# A nanobody against a Prochlorococcus alpha/beta hydrolase

The starting design was a nanobody of 124 residues that sat against its target, an alpha/beta hydrolase from an unclassified Prochlorococcus, mainly through CDR2 and CDR3. The structures and binding outcomes described here all came from computation, and none was measured.

Target sequence (possibly a single domain of the protein): MKIKPSNLIKAIFGAGISLLINCPRGQSAEHIAFMSGAFKRTIPVSDLEYLANTGKTRGLLSDIIRLSNQDPKKIANLLSEKVELKLLVTSRLMHSKIGNVIIGRTTKVIYPSKVSKQSVSIPAIRSAAIKAIYQEQGKINLIDFIKAYPNRVMTVNIPELSKVLGKIESISDLIRFFSNSPLERLKEPKAKA

Starting nanobody: QVQLQESGGGLVQAGGSLRLSCTVSGRTDDIINLGWFRQAAGKGREFVAAMLWFATITYHTDSVKGRFTISKDSAKNTMYLQMNSLKPEDTAVYYCAHNTNFGLNFRAEDFDNWGQGTQVTVSS

Here is the predicted structure of the unmutated complex.
């Protein structure tokens, strides 16, 4: 029985693809729960992916974006913007004292379903960021982060998200917003005499 | 010890372009932010643009957004400032500076080490 080299290569790729398809998903977000007071609406992460890939909304996300007075194209650009980050330096910063403070500010916007304590929310965000950077070889967007979030449901506080989105146009702005006090549109040195 | 060397300044007509370079040497592992400041005659140093040295994340002051682009060549340990559509108000000494503290306020007092500066003059 003769075995061609190409058949061996196909078997290797087939087994590799099967392993990737069967990877466990119990440690990543499948849904986003948008909350505002008693209001709660849940969407699949795939609807955010659709927006990121096409610039168009579908399902309940259409209503959420319209009622939030947001431009779907702006949101799609934010979701899809890739940044490169060195894993070791980023991990060191996120485990630092200042890293915990910055991540702590983000937990007002993003936290695990049924838990709103920083003792759980901070590790979840840190883990999602580090896992996304590792899995994507240092080049990530917000969708990569969401997919790496360690809970099946990622809760988003609509009023707090709206404050952030009103101040930012890019991932650089987003990082600065949480690293500092609310982003100031006037970027002048404040020298007090 | 980190050493910063600027180059690329000069005289240019309004609407023209220049590219500034900042070459970084010494202990670069601790650099968090590397950035450009400028100082016009009789004024303080003002933030122009910066980047997280370990990343592709950049920041620009509002007056230069769309006109100036910060970039790097990691293999050469060099940061660039591409300045397009130059205006007379861009005339200043441009300084390269770095810090080792994760702060994105970009105040001159938050930067640890500075180059010697390079003059950019934009004529009418």
């Amino acid at each position: 029985m003769k075995i061609k080299p190409s058949n061996l290569i196909k078997a290797i790729f087939g087994a590799g693809i099967s392993l990737l398809i069967n990877c466990p998903r119990g440690q990543s977000a499948e849904h986003i729960a948008f909350m505002s007071g008693a209001f709660k609406r849940t969407i699949p992460v795939s609807d955010l992916e659709y927006l990121a890939n096409t610039g168009k909304t579908r399902g309940l996300l259409s209503d959420i974006i319209r009622l939030s007075n947001q431009d779907p194209k702006k949101i799609a650009n934010l979701l899809s913007e890739k940044v490169e980050l060195k894993l070791l330096v980023t991990s060191r910063l996120m485990h630092s004292k200042i890293g915990n403070v910055i991540i702590g500010r983000t937990t007002k916007v993003i936290y695990p379903s049924k838990v709103s304590k920083q003792s759980v929310s901070i590790p979840a965000i840190r883990s999602a960021a580090i896992k996304a950077i590792y899995q994507e070889q240092g080049k990530i967007n917000l969708i990569d982060f969401i997919k790496a979030y360690p809970n099946r449901v990622m809760t988003v506080n609509i009023p707090e998200l709206s404050k952030v989105l009103g101040k930012i146009e890019s991932i650089s702005d987003l990082i600065r917003f949480f690293s500092n006090s609310p982003l100031e549109r006037l970027k002048e040195p404040k020298a007090k005499a | 010890q980190v050493q910063l060397q600027e180059s690329g300044g000069g005289l240019v007509q309004a609407g023209g372009s220049l590219r500034l370079s900042c070459t970084v040497s010494g202990r670069t592992d601790d650099i968090i932010n590397l950035g450009w400041f400028r100082q016009a005659a009789g004024k303080g140093r003002e933030f122009v643009a910066a980047m997280l040295w370990f990343a592709t994340i950049t920041y620009h002051t509002d007056s230069v957004k769309g006109r100036f682009t910060i970039s790097k060549d990691s293999a050469k340990n060099t940061m660039y400032l591409q300045m397009n559509s130059l205006k007379p108000e861009d005339t200043a000494v441009y300084y390269c500076a770095h810090n080792t503290n994760f702060g994105l306020n970009f105040r001159a007092e938050d930067f640890d080490n500075w180059g010697q500066g390079t003059q950019v003059t934009v004529s009418s």

Residues are numbered sequentially along each chain, not by an antibody scheme.

CDR2 ran along the target's loop from Val83 to Lys86 and reached across to its helical residues Ser172, Ile175 and Arg176. CDR3 met that same helical stretch, as well as the target's Leu93 and Ile102. From CDR1, Ile32 also leaned on Leu93. Each mutant was built on the current lead, the best design up to that point, and compared with it.

## CDR2 and its neighbours in CDR3

The first mutant, Y59G, scored far below the starting design. The binder's Tyr59 had rested against the target's Ser172 and Arg176 and made a hydrogen bond to the Ser172 backbone. Glycine has no side chain to do either job, and it also loosens the main chain. The mutant could not be placed reliably on the target, which suggests that the tyrosine helped to fix CDR2 in position.

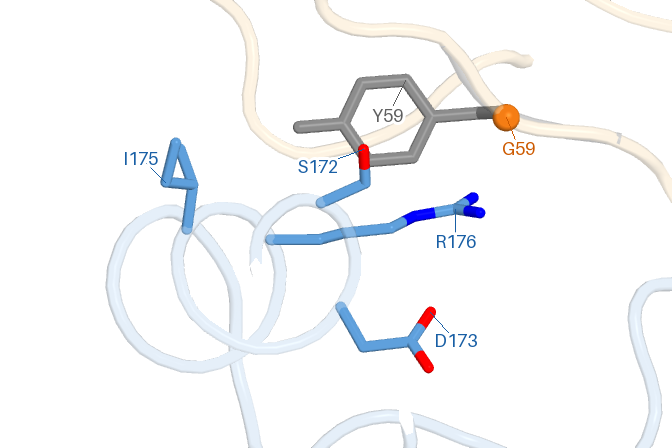
Y59G overlaid on the earlier pose near target Ser172 and Arg176, with the old side chain in gray, the new residue in orange and the target's residues in blue. Dashes in these pictures mark polar contacts in a single prediction; only those that persist from model to model count as bonds in the text.

With T56H, predicted affinity was much lower. The binder's Thr56 had lain against the target's Glu84, pairing with it backbone to backbone and making a further hydrogen bond to its main chain. With histidine, the binding mode became uncertain. Threonine holds a hydroxyl close to its own backbone, and a larger ring probably could not reproduce that short-range geometry.

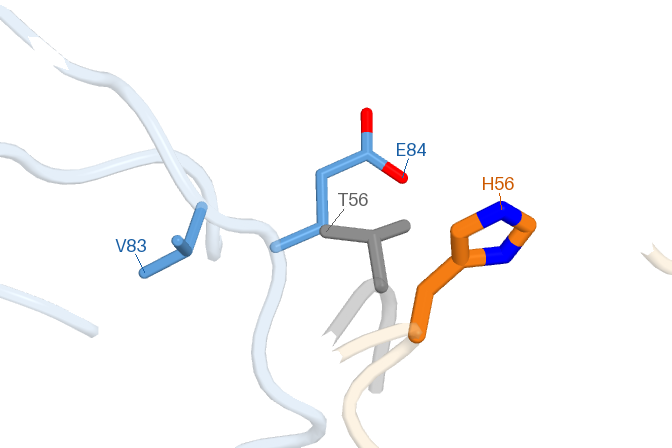
T56H overlaid on the earlier pose, beside target Val83 and Glu84.

Combining F54G with Y59P made the modelled interaction far weaker. The binder's Phe54 had formed a backbone hydrogen bond with the target's Lys86, while its ring covered Lys86, Val89 and Leu93. This mutant lost the aromatic rings at both ends of the CDR2 contact, and proline also constrains the backbone. No dependable complex emerged, and the damage could not be divided between the edits.

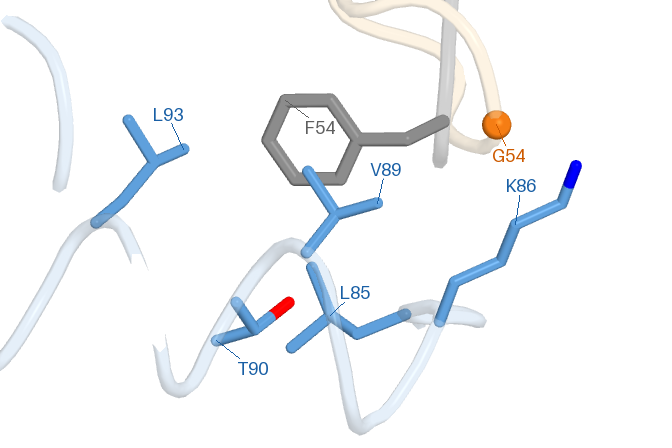
F54G overlaid on the earlier pose, near target Lys86, Val89 and Leu93.

In CDR3, L104D ranked far lower than the current lead. The binder's Leu104 had nestled against the target's Ile175, Arg176 and Ser179, with backbone hydrogen bonds to Arg176 and Asn180. Aspartate might seem a natural partner for arginine, yet the model found no convincing placement. The site probably needs leucine's nonpolar shape, and a carboxylate is costly to shield from water.

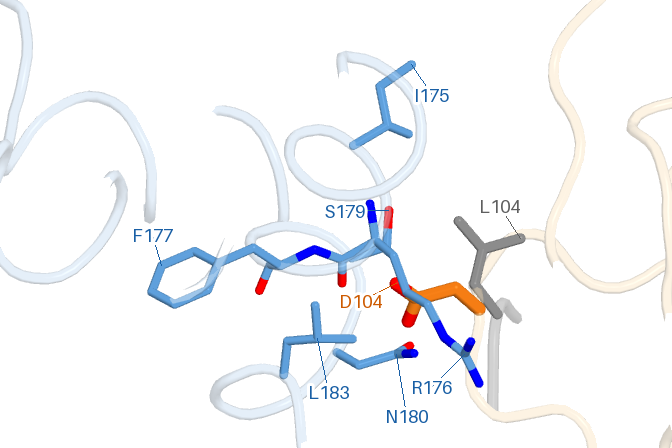
L104D overlaid on the earlier pose, among target Ile175, Arg176, Ser179 and Asn180.

The mutant carrying F54E and T58N scored well below the lead. Glutamate brought a charge to the nonpolar patch that the binder's Phe54 had covered, and asparagine replaced Thr58, whose backbone had bonded to the target's Ser172. The resulting pose was too uncertain to interpret. Poor coverage of the target's Val89 and Leu93 is a plausible cause, although T58N may have contributed.

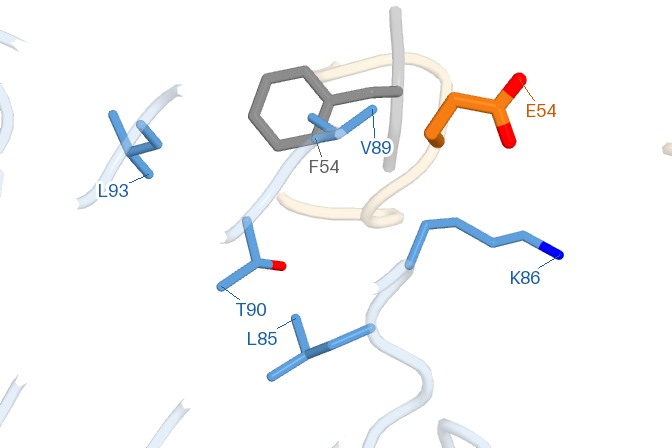
F54E near target Lys86, Val89 and Leu93.

Predicted affinity also fell steeply with F54D and F106I together. The binder's Phe106 had lain against the target's Arg176, where an aromatic face can interact favorably with the charged group in a way that isoleucine cannot. Aspartate at position 54 offered a possible partner for the target's Lys86 but little for the nonpolar residues beside it. No trustworthy pose remained, and either edit could have been responsible.

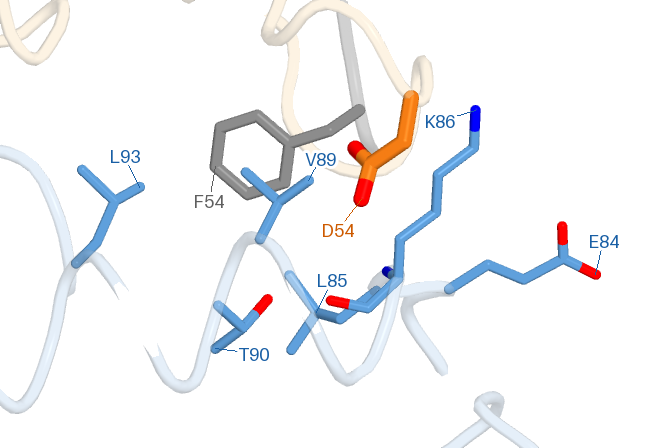
F54D overlaid on the earlier pose, near target Lys86, Val89 and Leu93.

## CDR3 and the surface around the target's Leu93

The pair N101R and A108P ranked higher than the starting design and became the current lead, so both edits were carried forward. Neither of these binder positions had been in consistent contact with the target. Afterwards, Arg101 only grazed the target's Glu188, Pro108 still had no regular partner, and the binder's Asn105 had lost its hydrogen bond to the target's Asn180.

These contacts explain little of the gain. Arginine may have added a loose attraction to the glutamate, and proline may have stiffened CDR3 in a useful shape, but neither edit was tried alone.

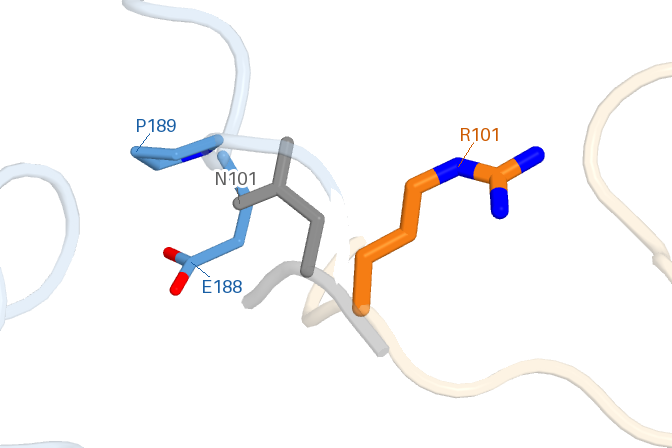
N101R beside target Glu188 and Pro189.

F102L left the modelled interaction much weaker than that of the new lead. The binder's Phe102 had sat against the target's Leu93 and Ile102. Leucine kept those neighbours and also reached the target's Ile98, while the hydrogen bond from binder Asn105 to target Asn180 returned. The added contacts thus gave no warning of the loss. A broad, flat ring may simply fit this surface better than a branched chain does.

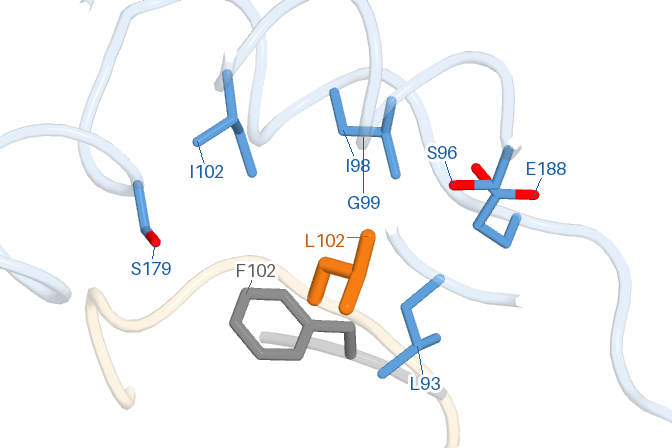
F102L among target Leu93, Ile98 and Ile102.

A mutant with T56P and F102I scored far below the lead. It settled into a different pose, in which Pro56 had no lasting contact and the binder's Ile102 lay against the target's Leu87, Tyr134 and Gln137. Proline lacks both the backbone NH and the hydroxyl of threonine, so it may have undone the pairing with the target's Glu84, though the second edit complicated that reading.

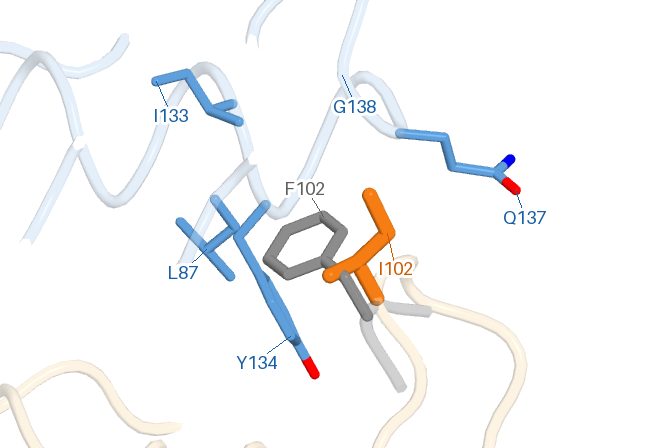
F102I near target Leu87, Tyr134 and Gln137, with the old binder overlaid on the new pose.

For F54L with R101D, predicted affinity dropped sharply. Leucine kept binder position 54 nonpolar but removed the ring that had spanned the target's Lys86, Val89 and Leu93. Aspartate reversed the charge at position 101, near the target's acidic Glu188. The pose was unreliable, and a poorer fit, charge repulsion or both could account for the result.

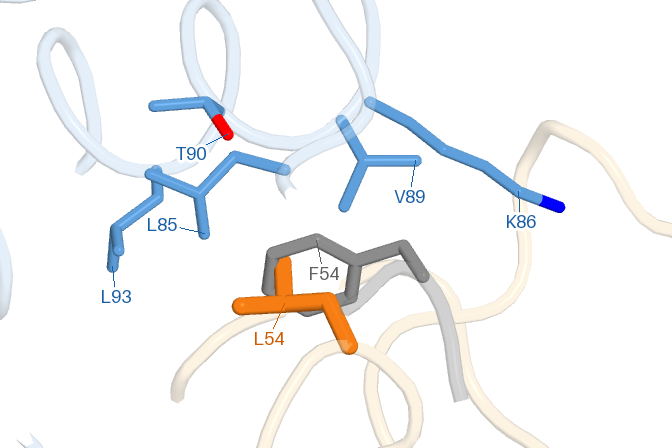
F54L near target Lys86, Val89 and Leu93.

T100S and L104V together ranked much lower. The binder's Thr100 had no persistent contact with the target, whereas Leu104 lay directly on its Ile175, Arg176 and Ser179. The model could not settle on a placement for this mutant. Valine is shorter than leucine and branches closer to the backbone, so it may have filled the site poorly, although serine could also have altered the loop.

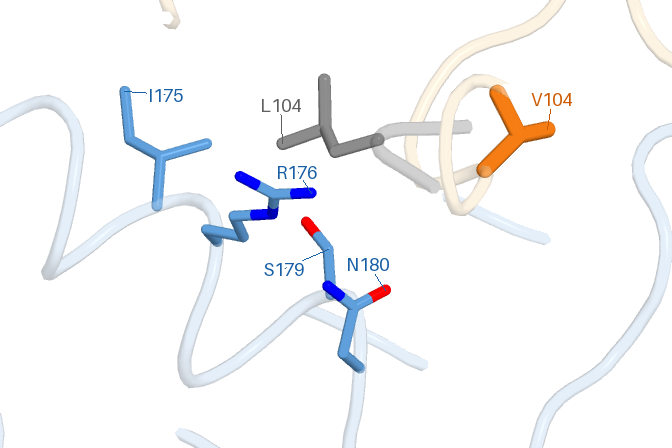
L104V overlaid on the earlier pose, near target Ile175, Arg176 and Ser179.

The modelled interaction became far weaker with I57M and F102Y. The binder's Ile57 had bridged the target's Val83, Ser172 and Ile175, and methionine replaced it with a longer, more flexible chain. Tyrosine kept the ring at position 102 but added a hydroxyl near the target's nonpolar Leu93 and Ile102. These modest-looking changes left no well-defined complex, and their separate effects remained unknown.

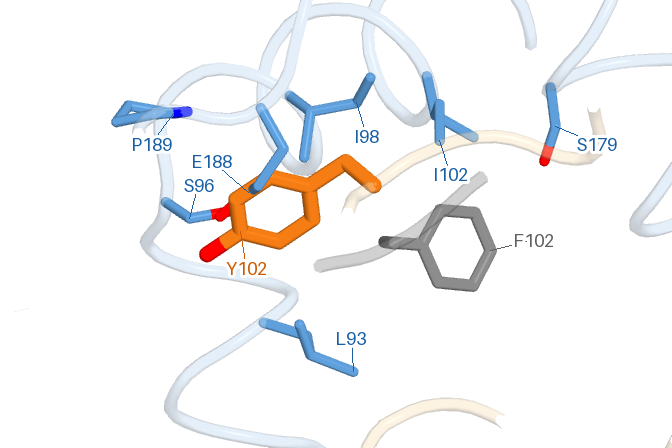
F102Y overlaid on the earlier pose, near target Leu93, Ile98 and Ile102.

## The CDR1 edge and the CDR3 loop

D29Q scored about level with the current lead and was not kept. In CDR1, the binder's Asp29 had only brushed the target's Arg92, and glutamine did the same. Removing the negative charge made little difference, which suggests that this peripheral pairing contributed little.

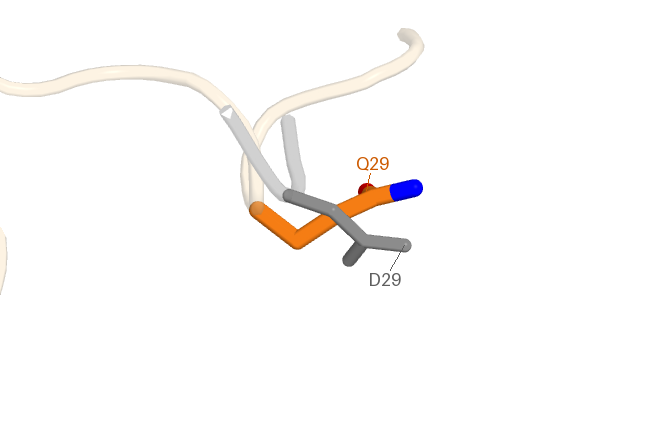
D29Q, with no target residue near enough to be drawn.

On its own, F102I gave a much lower predicted affinity. Like leucine before it, the binder's isoleucine touched the target's Leu93, Ile98 and Ile102, and the bond from binder Asn105 to target Asn180 reappeared. Both aliphatic replacements therefore fell short, supporting the inference that phenylalanine's shape mattered. Because isoleucine stayed at the original site here, the earlier change of pose probably involved T56P.

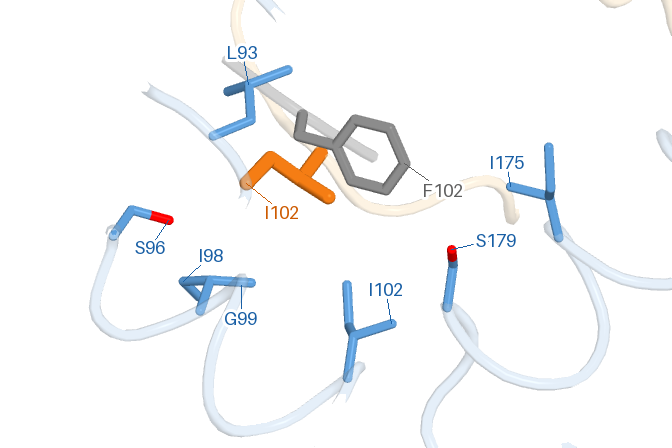
F102I among target Leu93, Ile98 and Ile102.

The combination of A55L and L104G ranked far below the lead. The binder's small Ala55 had sat against the target's Leu85, where leucine may have been too bulky. Glycine at position 104 removed the side chain that had covered the target's Ile175, Arg176 and Ser179. No credible pose was found. The result agreed with a need for Leu104, without isolating it.

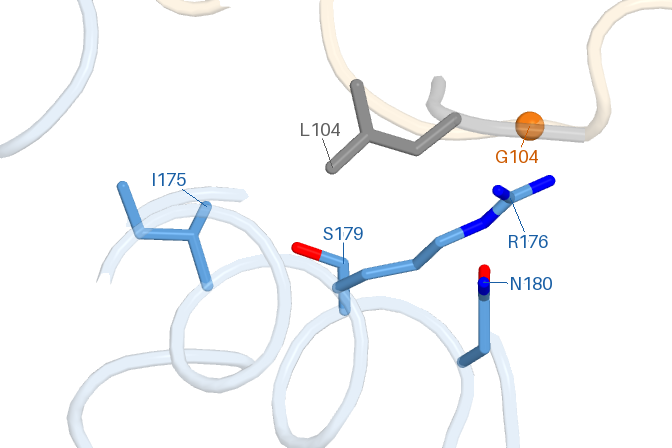
L104G overlaid on the earlier pose, near target Ile175, Arg176 and Ser179.

With G103N, the modelled interaction grew stronger, and this mutant became the current lead. Neither glycine nor asparagine at this binder position held a consistent contact with the target, so direct contacts did not explain the improvement. The position lies between the binder's Phe102 and Leu104, and a less flexible residue may have helped to hold those side chains in place.

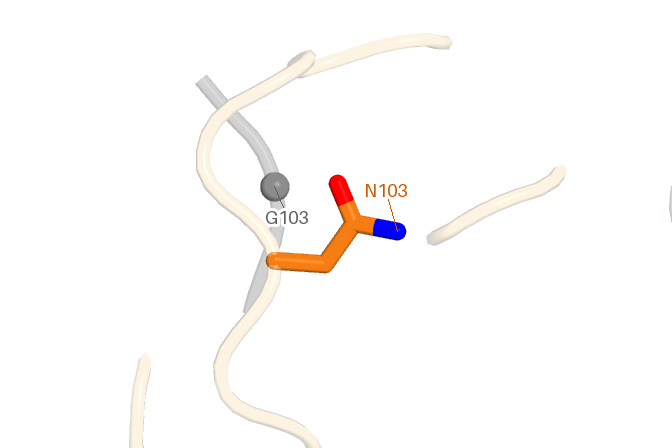
G103N, with no target residue within drawing distance.

## The whole interface

The best design overall carried N101R, G103N and A108P, and it ranked far higher than the starting design.

Final nanobody: QVQLQESGGGLVQAGGSLRLSCTVSGRTDDIINLGWFRQAAGKGREFVAAMLWFATITYHTDSVKGRFTISKDSAKNTMYLQMNSLKPEDTAVYYCAHNTRFNLNFRPEDFDNWGQGTQVTVSS

Its interface was predicted with confidence. The original CDR2 contacts were intact, and the binder's Arg107 and Glu109 now lay against the target's Pro189.

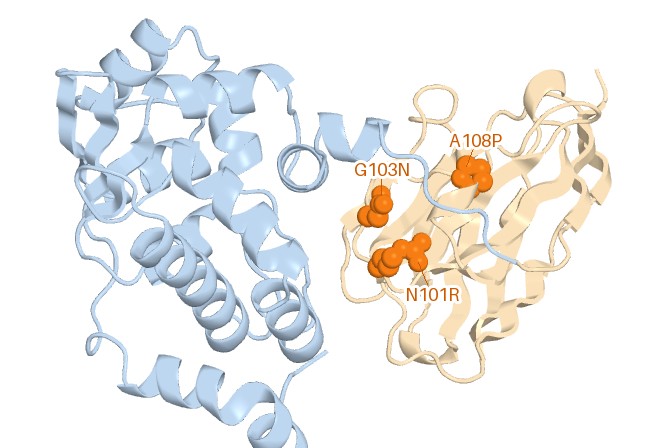
The final complex, with the target in pale blue, the binder in pale orange and the side chains changed by N101R, G103N and A108P as orange spheres.

## What this target wants from a binder

The predictions favor a CDR2 that pairs with the target's backbone at Glu84 and Lys86, with a small hydroxyl-bearing threonine at binder position 56 and a tyrosine at 59 against the target's Ser172 and Arg176. In CDR3, they favor phenylalanine at 102 over the target's Leu93 and Ile102, and the nonpolar leucine at 104 against its Ile175 and Arg176. Single edits supported each of these choices.

The binder's aromatic Phe54 and Phe106, small Ala55, branched Ile57 and Thr58 also appear worth keeping, though they were changed only alongside other residues. Every mutant that replaced Phe54 ranked far lower.

The predictions argue against stripping away the large side chains, placing acidic groups on the nonpolar patches, or assuming that one hydrophobic residue can stand in for another. They favor leaving the central contacts intact and tuning the CDR3 residues around them, here with Arg101 and Pro108 as a pair and Asn103 between the loop's main anchors.